Q: The target is a BolA family transcriptional regulator from a Pseudomonadota bacterium: MSNAEGAMTIEDQIKQAIESQVPDSTAEVGGDGRHFEIQVVSPVFEGKRTLEKQRIVYAALSELMAGSNAPVHAIARLDTLVPE

The starting nanobody, numbered sequentially along its chain, is: QVQLVESGGGLVQAGGSLRLSCTASGRTSSINDIAWFRQAPGKERDRVSAIIFEIEFLWYHDSVKGRFTISRDNAKNTVYLQMNSLKPEDTAVYYCAAVARRPGGGNALDEYWGQGTQVTVSS

Here is the predicted structure of the unmutated complex.
């Protein structure tokens, strides 16, 4: 991640997309570059059902799903957590 | 092992409609999501629409929103792409792809692709 613009990994792009669109969030992204394991912490998840929380994250990734060669192939694990 | 077969492609005039089908067989209960992709000559393969089964999440590329609808039948072996108000730029080979859980638990996923079906939209 020491490289600036134009050198971001797909994992960094996922993190940035989530953190820019999900209020007050922190995202951690792992995986093998095709199938990702993602954890998102945000107060926006409080009081929501699991399906609703996960839909918020998928919506944040919409532009990455539209990229050429579809840089986000699949999410292998998605954890949506409230702070603390 | 999952097999996917697309059908429903063809030649249609601009403004027309087609419905594509993606029928899955094999270990179909392991499928997490199905997506439609398209590839026009000389272009890269682009995702058009997707359905994430467990959370019932539907995704559409901006170029097809309002015109295309992805759906799944109750048997859960077939996903459809209803394509309305077709334009010449929708001309492409359309592929369905599935992401499925590998047996044995864990988070491992496999990807499967159909052979594709040609859609040609003439002016």
């Amino acid at each position: 991640m020491s490289n600036a613009e134009g050198a971001m990994t797909i994992e960094d792009q996922i993190k940035q997309a989530i953190e820019s669109q999900v209020p007050d969030s922190t995202a951690e992204v792992g995986g093998d570059g095709r199938h990702f394991e993602i954890q998102v912490v945000s107060p926006v998840f409080e009081g929501k059902r699991t399906l609703e929380k996960q839909r918020i994250v998928y919506a944040a990734l919409s532009e990455l799903m539209a990229g050429s060669n579809a840089p986000v192939h699949a999410i292998a694990r998605l954890d949506t957590l409230v702070p603390e | 092992q999952v097999q996917l077969v697309e059908s429903g492609g063809g030649l249609v005039q601009a403004g027309g409609s087609l419905r594509l089908s993606c029928t899955a067989s094999g270990r179909t209960s392991s499928i997490n999501d199905i997506a439609w992709f398209r590839q026009a000559p000389g272009k890269e393969r682009d995702r058009v629409s997707a359905i994430i089964f467990e959370i019932e999440f539907l995704w559409y590329h901006d170029s097809v929103k309002g015109r295309f609808t992805i759906s799944r039948d109750n048997a859960k072996n077939t996903v459809y792409l209803q394509m309305n108000s077709l334009k010449p730029e929708d001309t492409a080979v359309y592929y369905c792809a599935a992401v499925a859980r590998r047996p044995g638990g864990g988070n491992a996923l496999d990807e499967y692709w159909g052979q594709g079906t040609q859609v040609t939209v003439s002016s």

A: All structures and binding outcomes here come from computer prediction, not from laboratory measurement.

Q: What does E54D+F57I do in the binder's CDR2?

A: Computed binding goes down sharply, and the mutant has no reliable pose. In the starting design, Glu54 only grazes the target's Leu51, while Phe57 lies against its helical residues Arg55, Tyr58 and Ala59. Losing that broad ring is the likelier cause, though the two mutations are not separated.

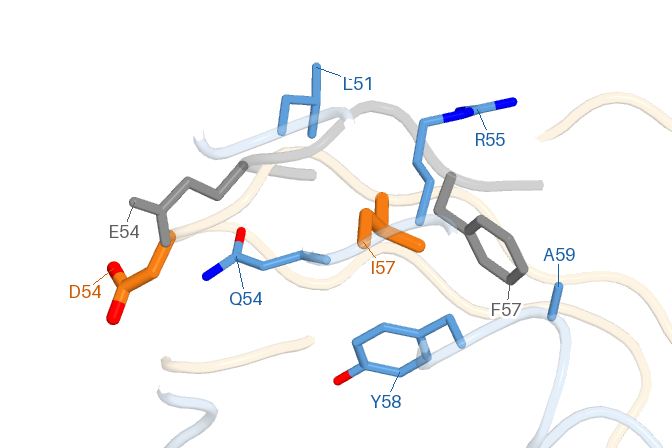
F57I and E54D near the target's Leu51, Arg55 and Tyr58, with old side chains gray, new ones orange and target residues blue. Only one of the repeated predictions is pictured each time, with dashes for its possible hydrogen bonds; the discussion ignores those that don't recur across predictions.

Q: What about E111D, in CDR3?

A: It is expected to enhance affinity, and becomes the running best. Like glutamate, Asp111 forms a salt bridge with the target's Arg34 and a hydrogen bond to His35. Elsewhere, binder Arg47 gains packing on target Ala70, while hydrogen bonds to target Ser68 and Glu37 disappear. The contacts do not clearly explain the gain, but the shorter acid may hold the same partners with less flexibility.

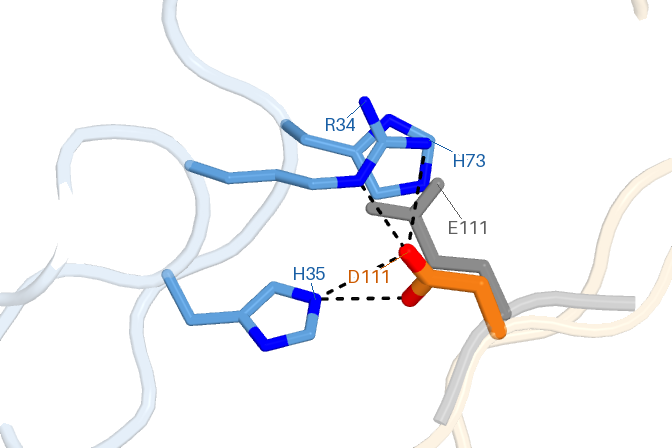
E111D with the target's Arg34, His35 and His73.

Q: With Asp111 in place, how does E56W+D111T fare?

A: Computed binding drops steeply. CDR2's Glu56 pairs with the target's Arg55, and Asp111 with its Arg34; tryptophan and threonine merely brush those arginines. The bond to target His35 also goes, as do framework contacts with target Asn69 and Ala70. Removing two salt bridges at once probably accounts for much of the loss.

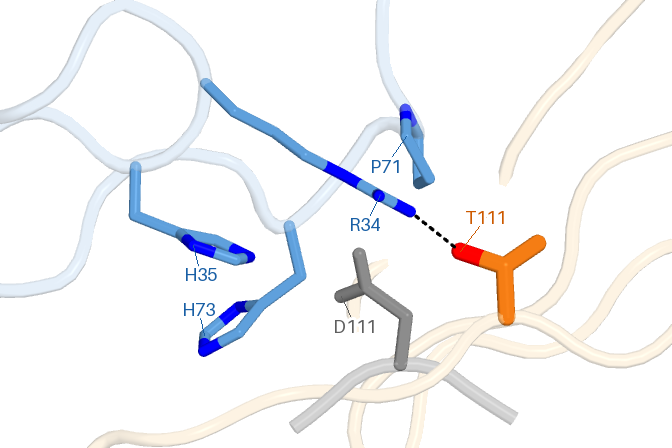
D111T beside the target's Arg34, His35 and His73.

Q: And F57V alone?

A: This is expected to reduce affinity greatly, leaving no dependable pose. In the running best, Phe57 rests on the target's Tyr58 and Ala59. Valine, like isoleucine earlier, is hydrophobic but branches near the backbone, so it probably cannot cover the helix as a flat ring does.

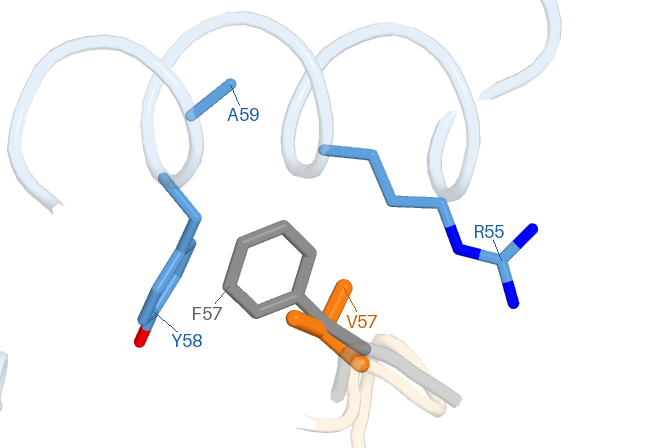
F57V facing the target's Arg55, Tyr58 and Ala59.

Q: What happens with I55T+L109R?

A: Computed binding falls a long way, and the binder's placement becomes uncertain. CDR2's Ile55 nestles among the target's Leu51, Gln54, Arg55 and Tyr58, while CDR3's Leu109 sits on its His35 and Ala76. Both mutations put polar groups into packed sites, and the arginine adds positive charge near target Arg34. Either could be responsible.

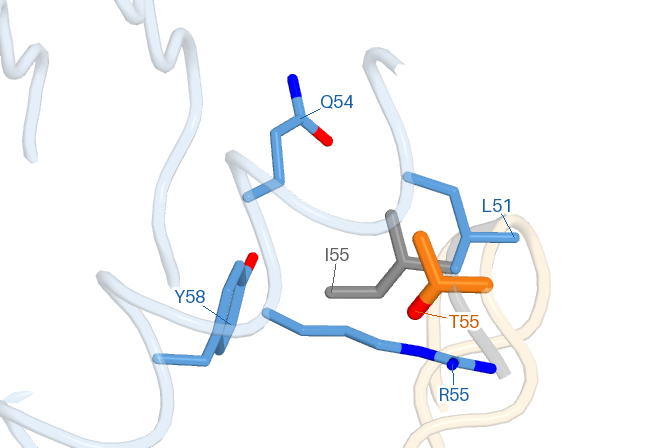
I55T laid onto the earlier design's pose, with the target's Leu51, Gln54, Arg55 and Tyr58.

Q: How about E54D+N107Y?

A: Computed binding goes up, and both mutations join the running best. In CDR3, Asn107 already touches the target's strand residue Arg77; tyrosine keeps that packing and adds a hydrogen bond. Asp54 has no stable contact, where glutamate grazed target Leu51. The tyrosine is the more plausible contributor, since aromatic rings pack well against arginine, but it is not tested alone.

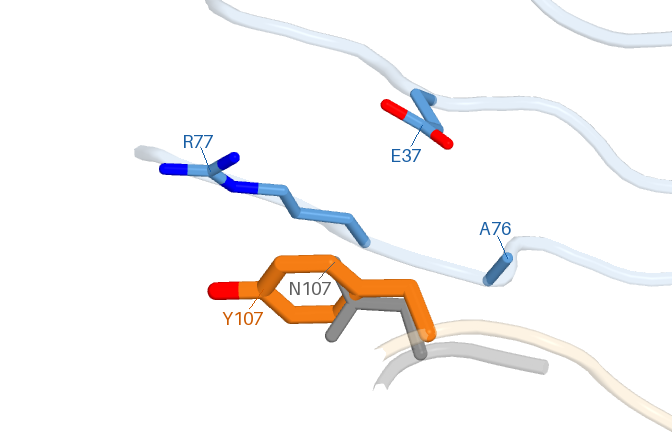
N107Y with the target's Glu37, Ala76 and Arg77.

Q: What does L109F do?

A: A large reduction in affinity is expected, with no trustworthy pose. Leu109 fits against the target's His35 and Ala76. Phenylalanine is also hydrophobic, but larger and more rigid, which suggests that shape matters on this strand surface.

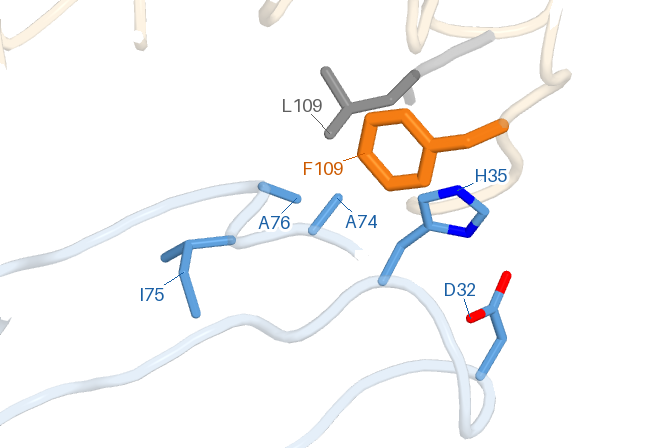
L109F near the target's His35, Ala74 and Ala76.

Q: And I55L+V99I?

A: Computed binding goes down markedly. Leu55 keeps the backbone hydrogen bond to the target's Arg55 and most of isoleucine's neighbours, but stops packing on that arginine. In CDR3, Val99 touches target Ala74, and isoleucine also reaches His73. Binder Asp111 gains a bond to His73, while the framework loses packing there and its bonds to target Asn69. These small shape changes may shift the whole binder.

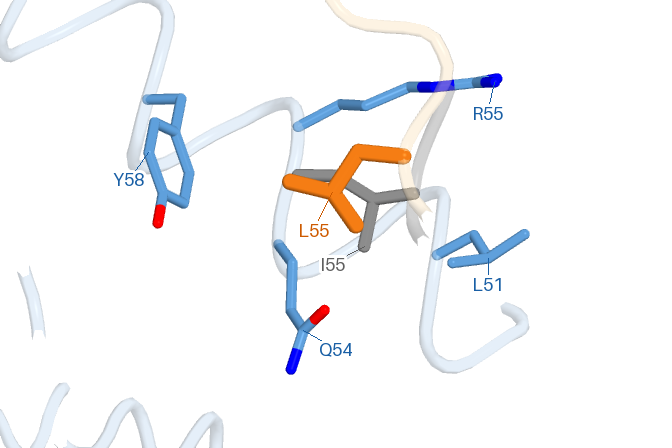
I55L among the target's Leu51, Gln54, Arg55 and Tyr58.

Q: What comes of N32H+D33S, in CDR1?

A: The pair is expected to enhance affinity and is carried forward. Asn32 has no lasting contact, whereas histidine lightly touches the target's Tyr58 and Ile75. Asp33 skims target His73 and Ala74, and serine makes no regular contact. Such faint contacts explain little, though removing a charge from the interface's edge might help.

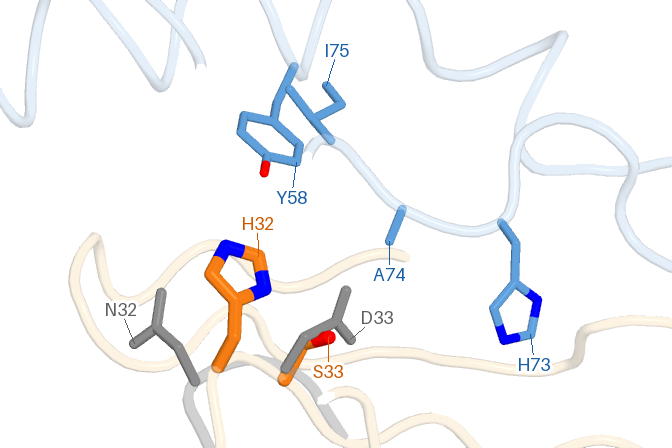
N32H and D33S near the target's Tyr58, His73, Ala74 and Ile75.

Q: From that design, what does I55P+R101L give?

A: Computed binding plunges, and no convincing pose emerges. Ile55 packs into the target's helix and bonds to its Arg55 through the backbone; proline restricts the backbone and has no amide hydrogen to donate. CDR3's Arg101 bonds to the backbone of target Ala76, which a leucine side chain cannot do. Either change could unsettle the complex.

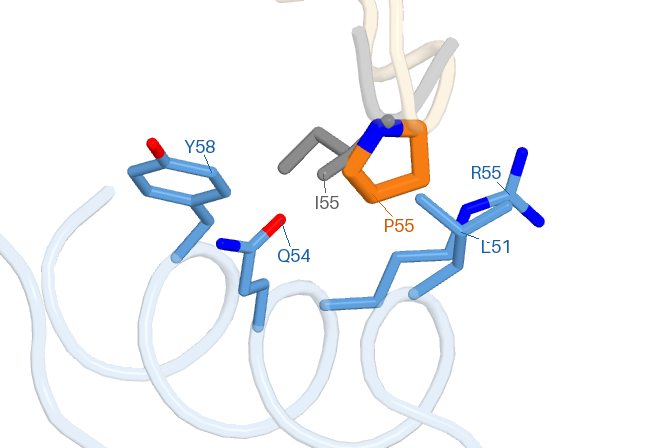
I55P with the target's Leu51, Gln54, Arg55 and Tyr58.

Q: What about W59L+V99F?

A: This mutant is expected to reduce affinity. CDR2's Trp59 hydrogen-bonds to the target's Ser62, including its backbone, and covers Ser62, Met65 and Ala66. Leucine loses the bonds and the Ala66 contact. Phe99 extends from target Ala74 to His73 and the framework gains some packing, but the salt bridge from binder Glu56 to target Arg55 breaks. The added packing apparently cannot replace the lost polar contacts.

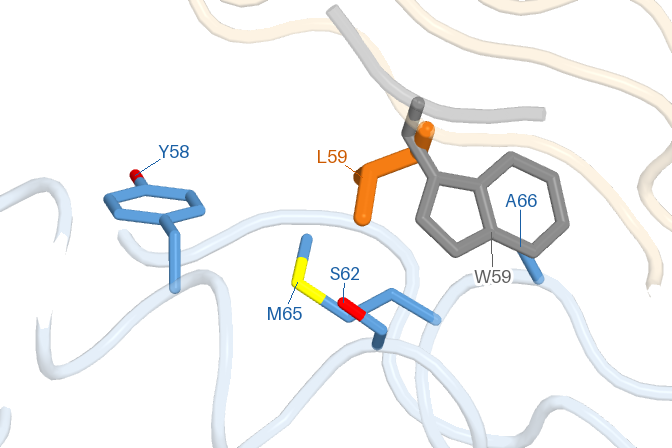
W59L beside the target's Ser62, Met65 and Ala66.

Q: How does V99I+Y107L fare?

A: Computed binding goes down substantially. Ile99 again adds the target's His73 to its Ala74 contact. Tyr107 spans target Ala76 and Arg77, whereas leucine reaches only Arg77. Lost ring coverage or crowding at position 99 could each be the reason.

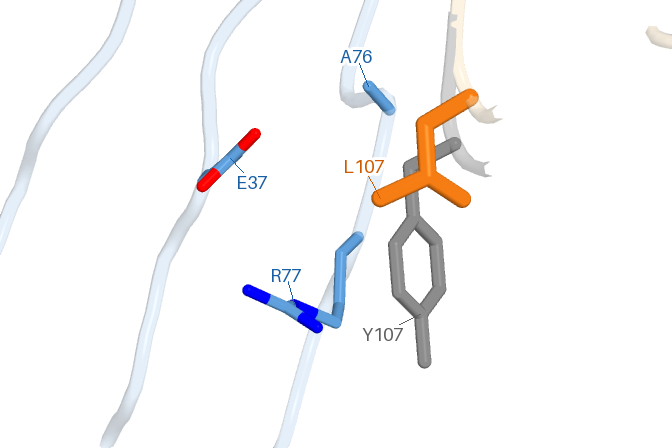
Y107L with the target's Glu37, Ala76 and Arg77.

Q: And R101F+Y107F?

A: These are expected to reduce affinity considerably. Phe107 preserves tyrosine's packing on the target's Ala76 and Arg77, but Phe101 hardly touches Ala76, losing arginine's bond to its backbone. Binder His32 gains a bond to the backbone of target Ile75, while Trp59 loses one to target Ser62. The missing arginine is a reasonable suspect, although tyrosine's hydroxyl may matter too.

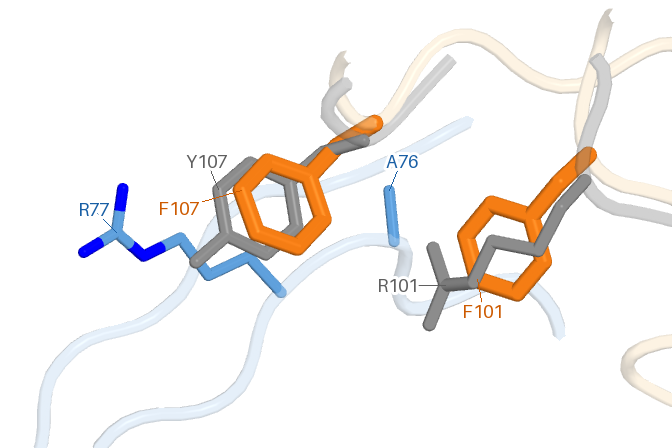
Y107F and R101F beside the target's Ala76 and Arg77.

Q: What does W59F do by itself?

A: Computed binding goes down. Phenylalanine still covers the target's Ser62, Met65 and Ala66 and adds Tyr58, but it lacks tryptophan's ring NH and makes no hydrogen bonds to Ser62. Binder Arg47 gains contacts with target Gly67 and His73, while the Glu56 salt bridge is lost. Aromatic packing alone seems insufficient here.

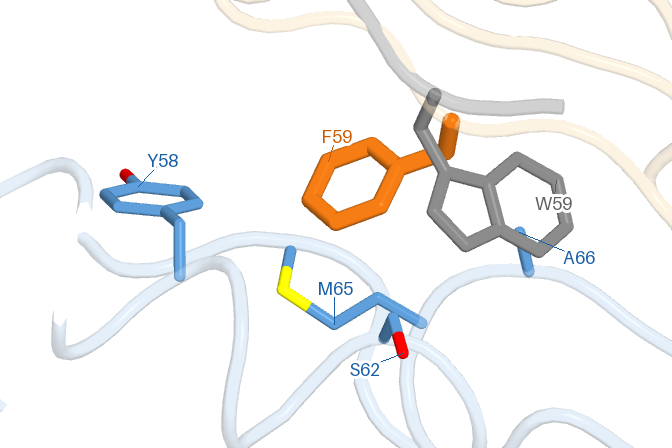
W59F with the target's Tyr58, Ser62, Met65 and Ala66.

Q: What happens with Y107E+L109Q?

A: Affinity is expected to be greatly reduced. Glu107 forms a salt bridge with the target's Arg77 but gives up tyrosine's packing. Gln109 sits on target His35 and Ala76 as leucine does, though it is more polar. Binder Asp111 gains contact with target His73, and Arg101 loses its bond to target Ala76. An exposed salt bridge may be poor compensation for nonpolar surface.

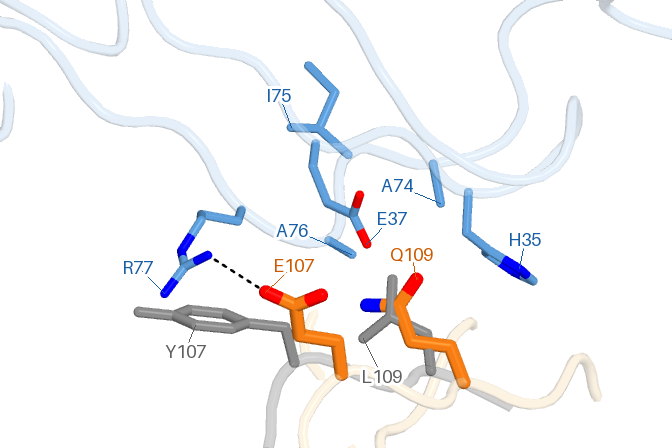
L109Q and Y107E near the target's His35, Ala76 and Arg77.

Q: How about D54S+Y107L?

A: Computed binding falls heavily. Aspartate and serine at position 54 both only skim the target's Leu51. Leu107 touches target Glu37 and Arg77 but loses Ala76. Both mutants with this leucine fare badly, which points toward a need for the ring, though each carries a second mutation.

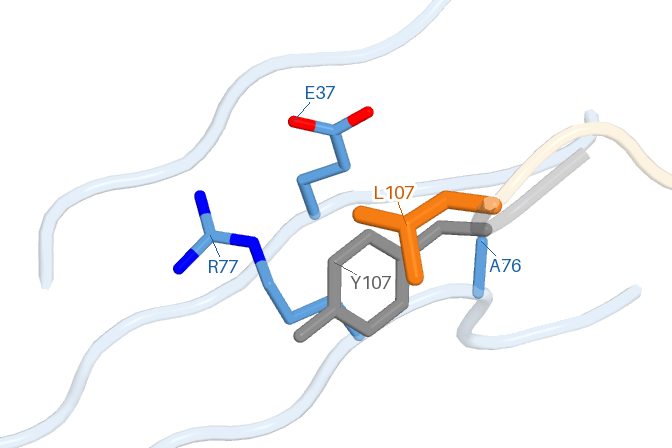
Y107L alongside the target's Glu37, Ala76 and Arg77.

Q: And Y107R+D111E?

A: The pair is expected to reduce affinity sharply. Arg107 makes a salt bridge with the target's Glu37, but leaves Ala76 and lies close to Arg77, where like charges may repel. Glu111 keeps the bridge to target Arg34 without the His35 bond, reversing an earlier favorable mutation. CDR2 also loses packing on target Arg55 and a bond to Ser62.

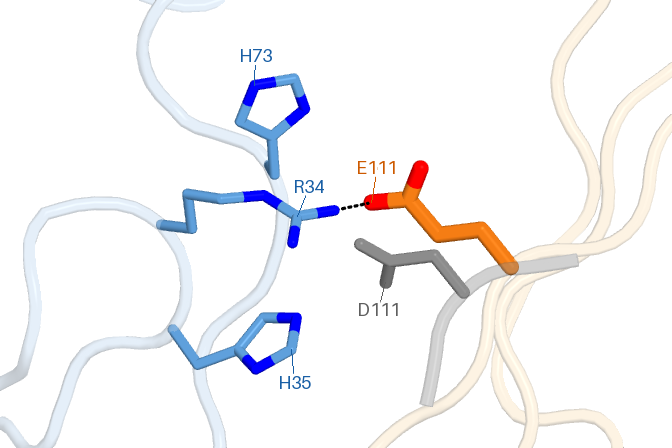
D111E with the target's Arg34, His35 and His73.

Q: What does W59Y do?

A: Computed binding goes far down. Tyrosine packs on the target's Met65 and Ala66 but loses all of tryptophan's contact with Ser62, despite new binder contacts with target Gly67, His73 and Arg77. Its hydroxyl presumably cannot take the place of the ring NH. Leucine and phenylalanine at least keep packing on Ser62, which may explain why those mutants lose less.

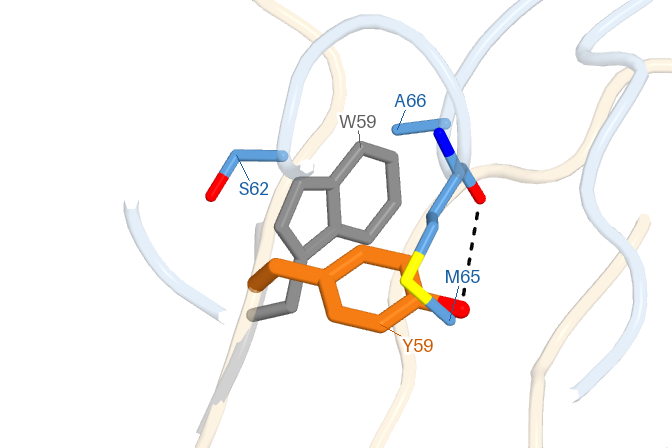
W59Y near the target's Ser62, Met65 and Ala66.

Q: Which design is best overall?

A: The one carrying N32H+D33S+E54D+N107Y+E111D. Its computed binding is far above the start's, and its interface is predicted with confidence. Its sequence is: QVQLVESGGGLVQAGGSLRLSCTASGRTSSIHSIAWFRQAPGKERDRVSAIIFDIEFLWYHDSVKGRFTISRDNAKNTVYLQMNSLKPEDTAVYYCAAVARRPGGGYALDDYWGQGTQVTVSS

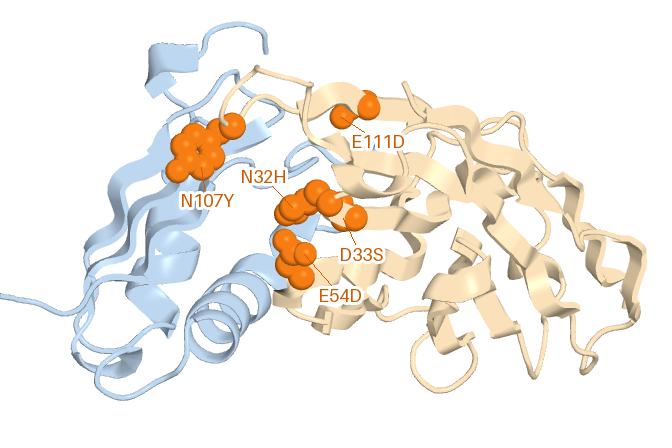
The whole final complex, with the target pale blue, the binder pale orange and side chains that differ from the start as orange spheres.

Q: What does this target want from a binder?

A: On the target's helix, the predictions favor closely fitted hydrophobic residues from CDR2: Ile52 on Tyr58, Ile55 between Leu51 and Tyr58, and the Phe57 ring over Arg55, Tyr58 and Ala59. Binder Trp59 supplies both packing and hydrogen bonds at target Ser62.

They favor acids facing two target arginines, Glu56 at Arg55 and the short Asp111 at Arg34 and His35. The rest of CDR3 suits a small Val99 on target Ala74, Arg101 bonding to the Ala76 backbone, Tyr107 across Ala76 and Arg77, and Leu109 on His35 and Ala76. Framework residues Phe37, Glu44, Arg45, Arg47 and Trp113 hold the target's stretch from Met65 to His73.

The predictions disfavor small branched residues at binder position 57, a ring at 109, and leucine, phenylalanine or tyrosine at 59. With less certainty, because these mutations come in pairs, they also disfavor replacing Ile55 or Arg101, enlarging Val99, removing the two acids, and putting leucine or a charge at 107.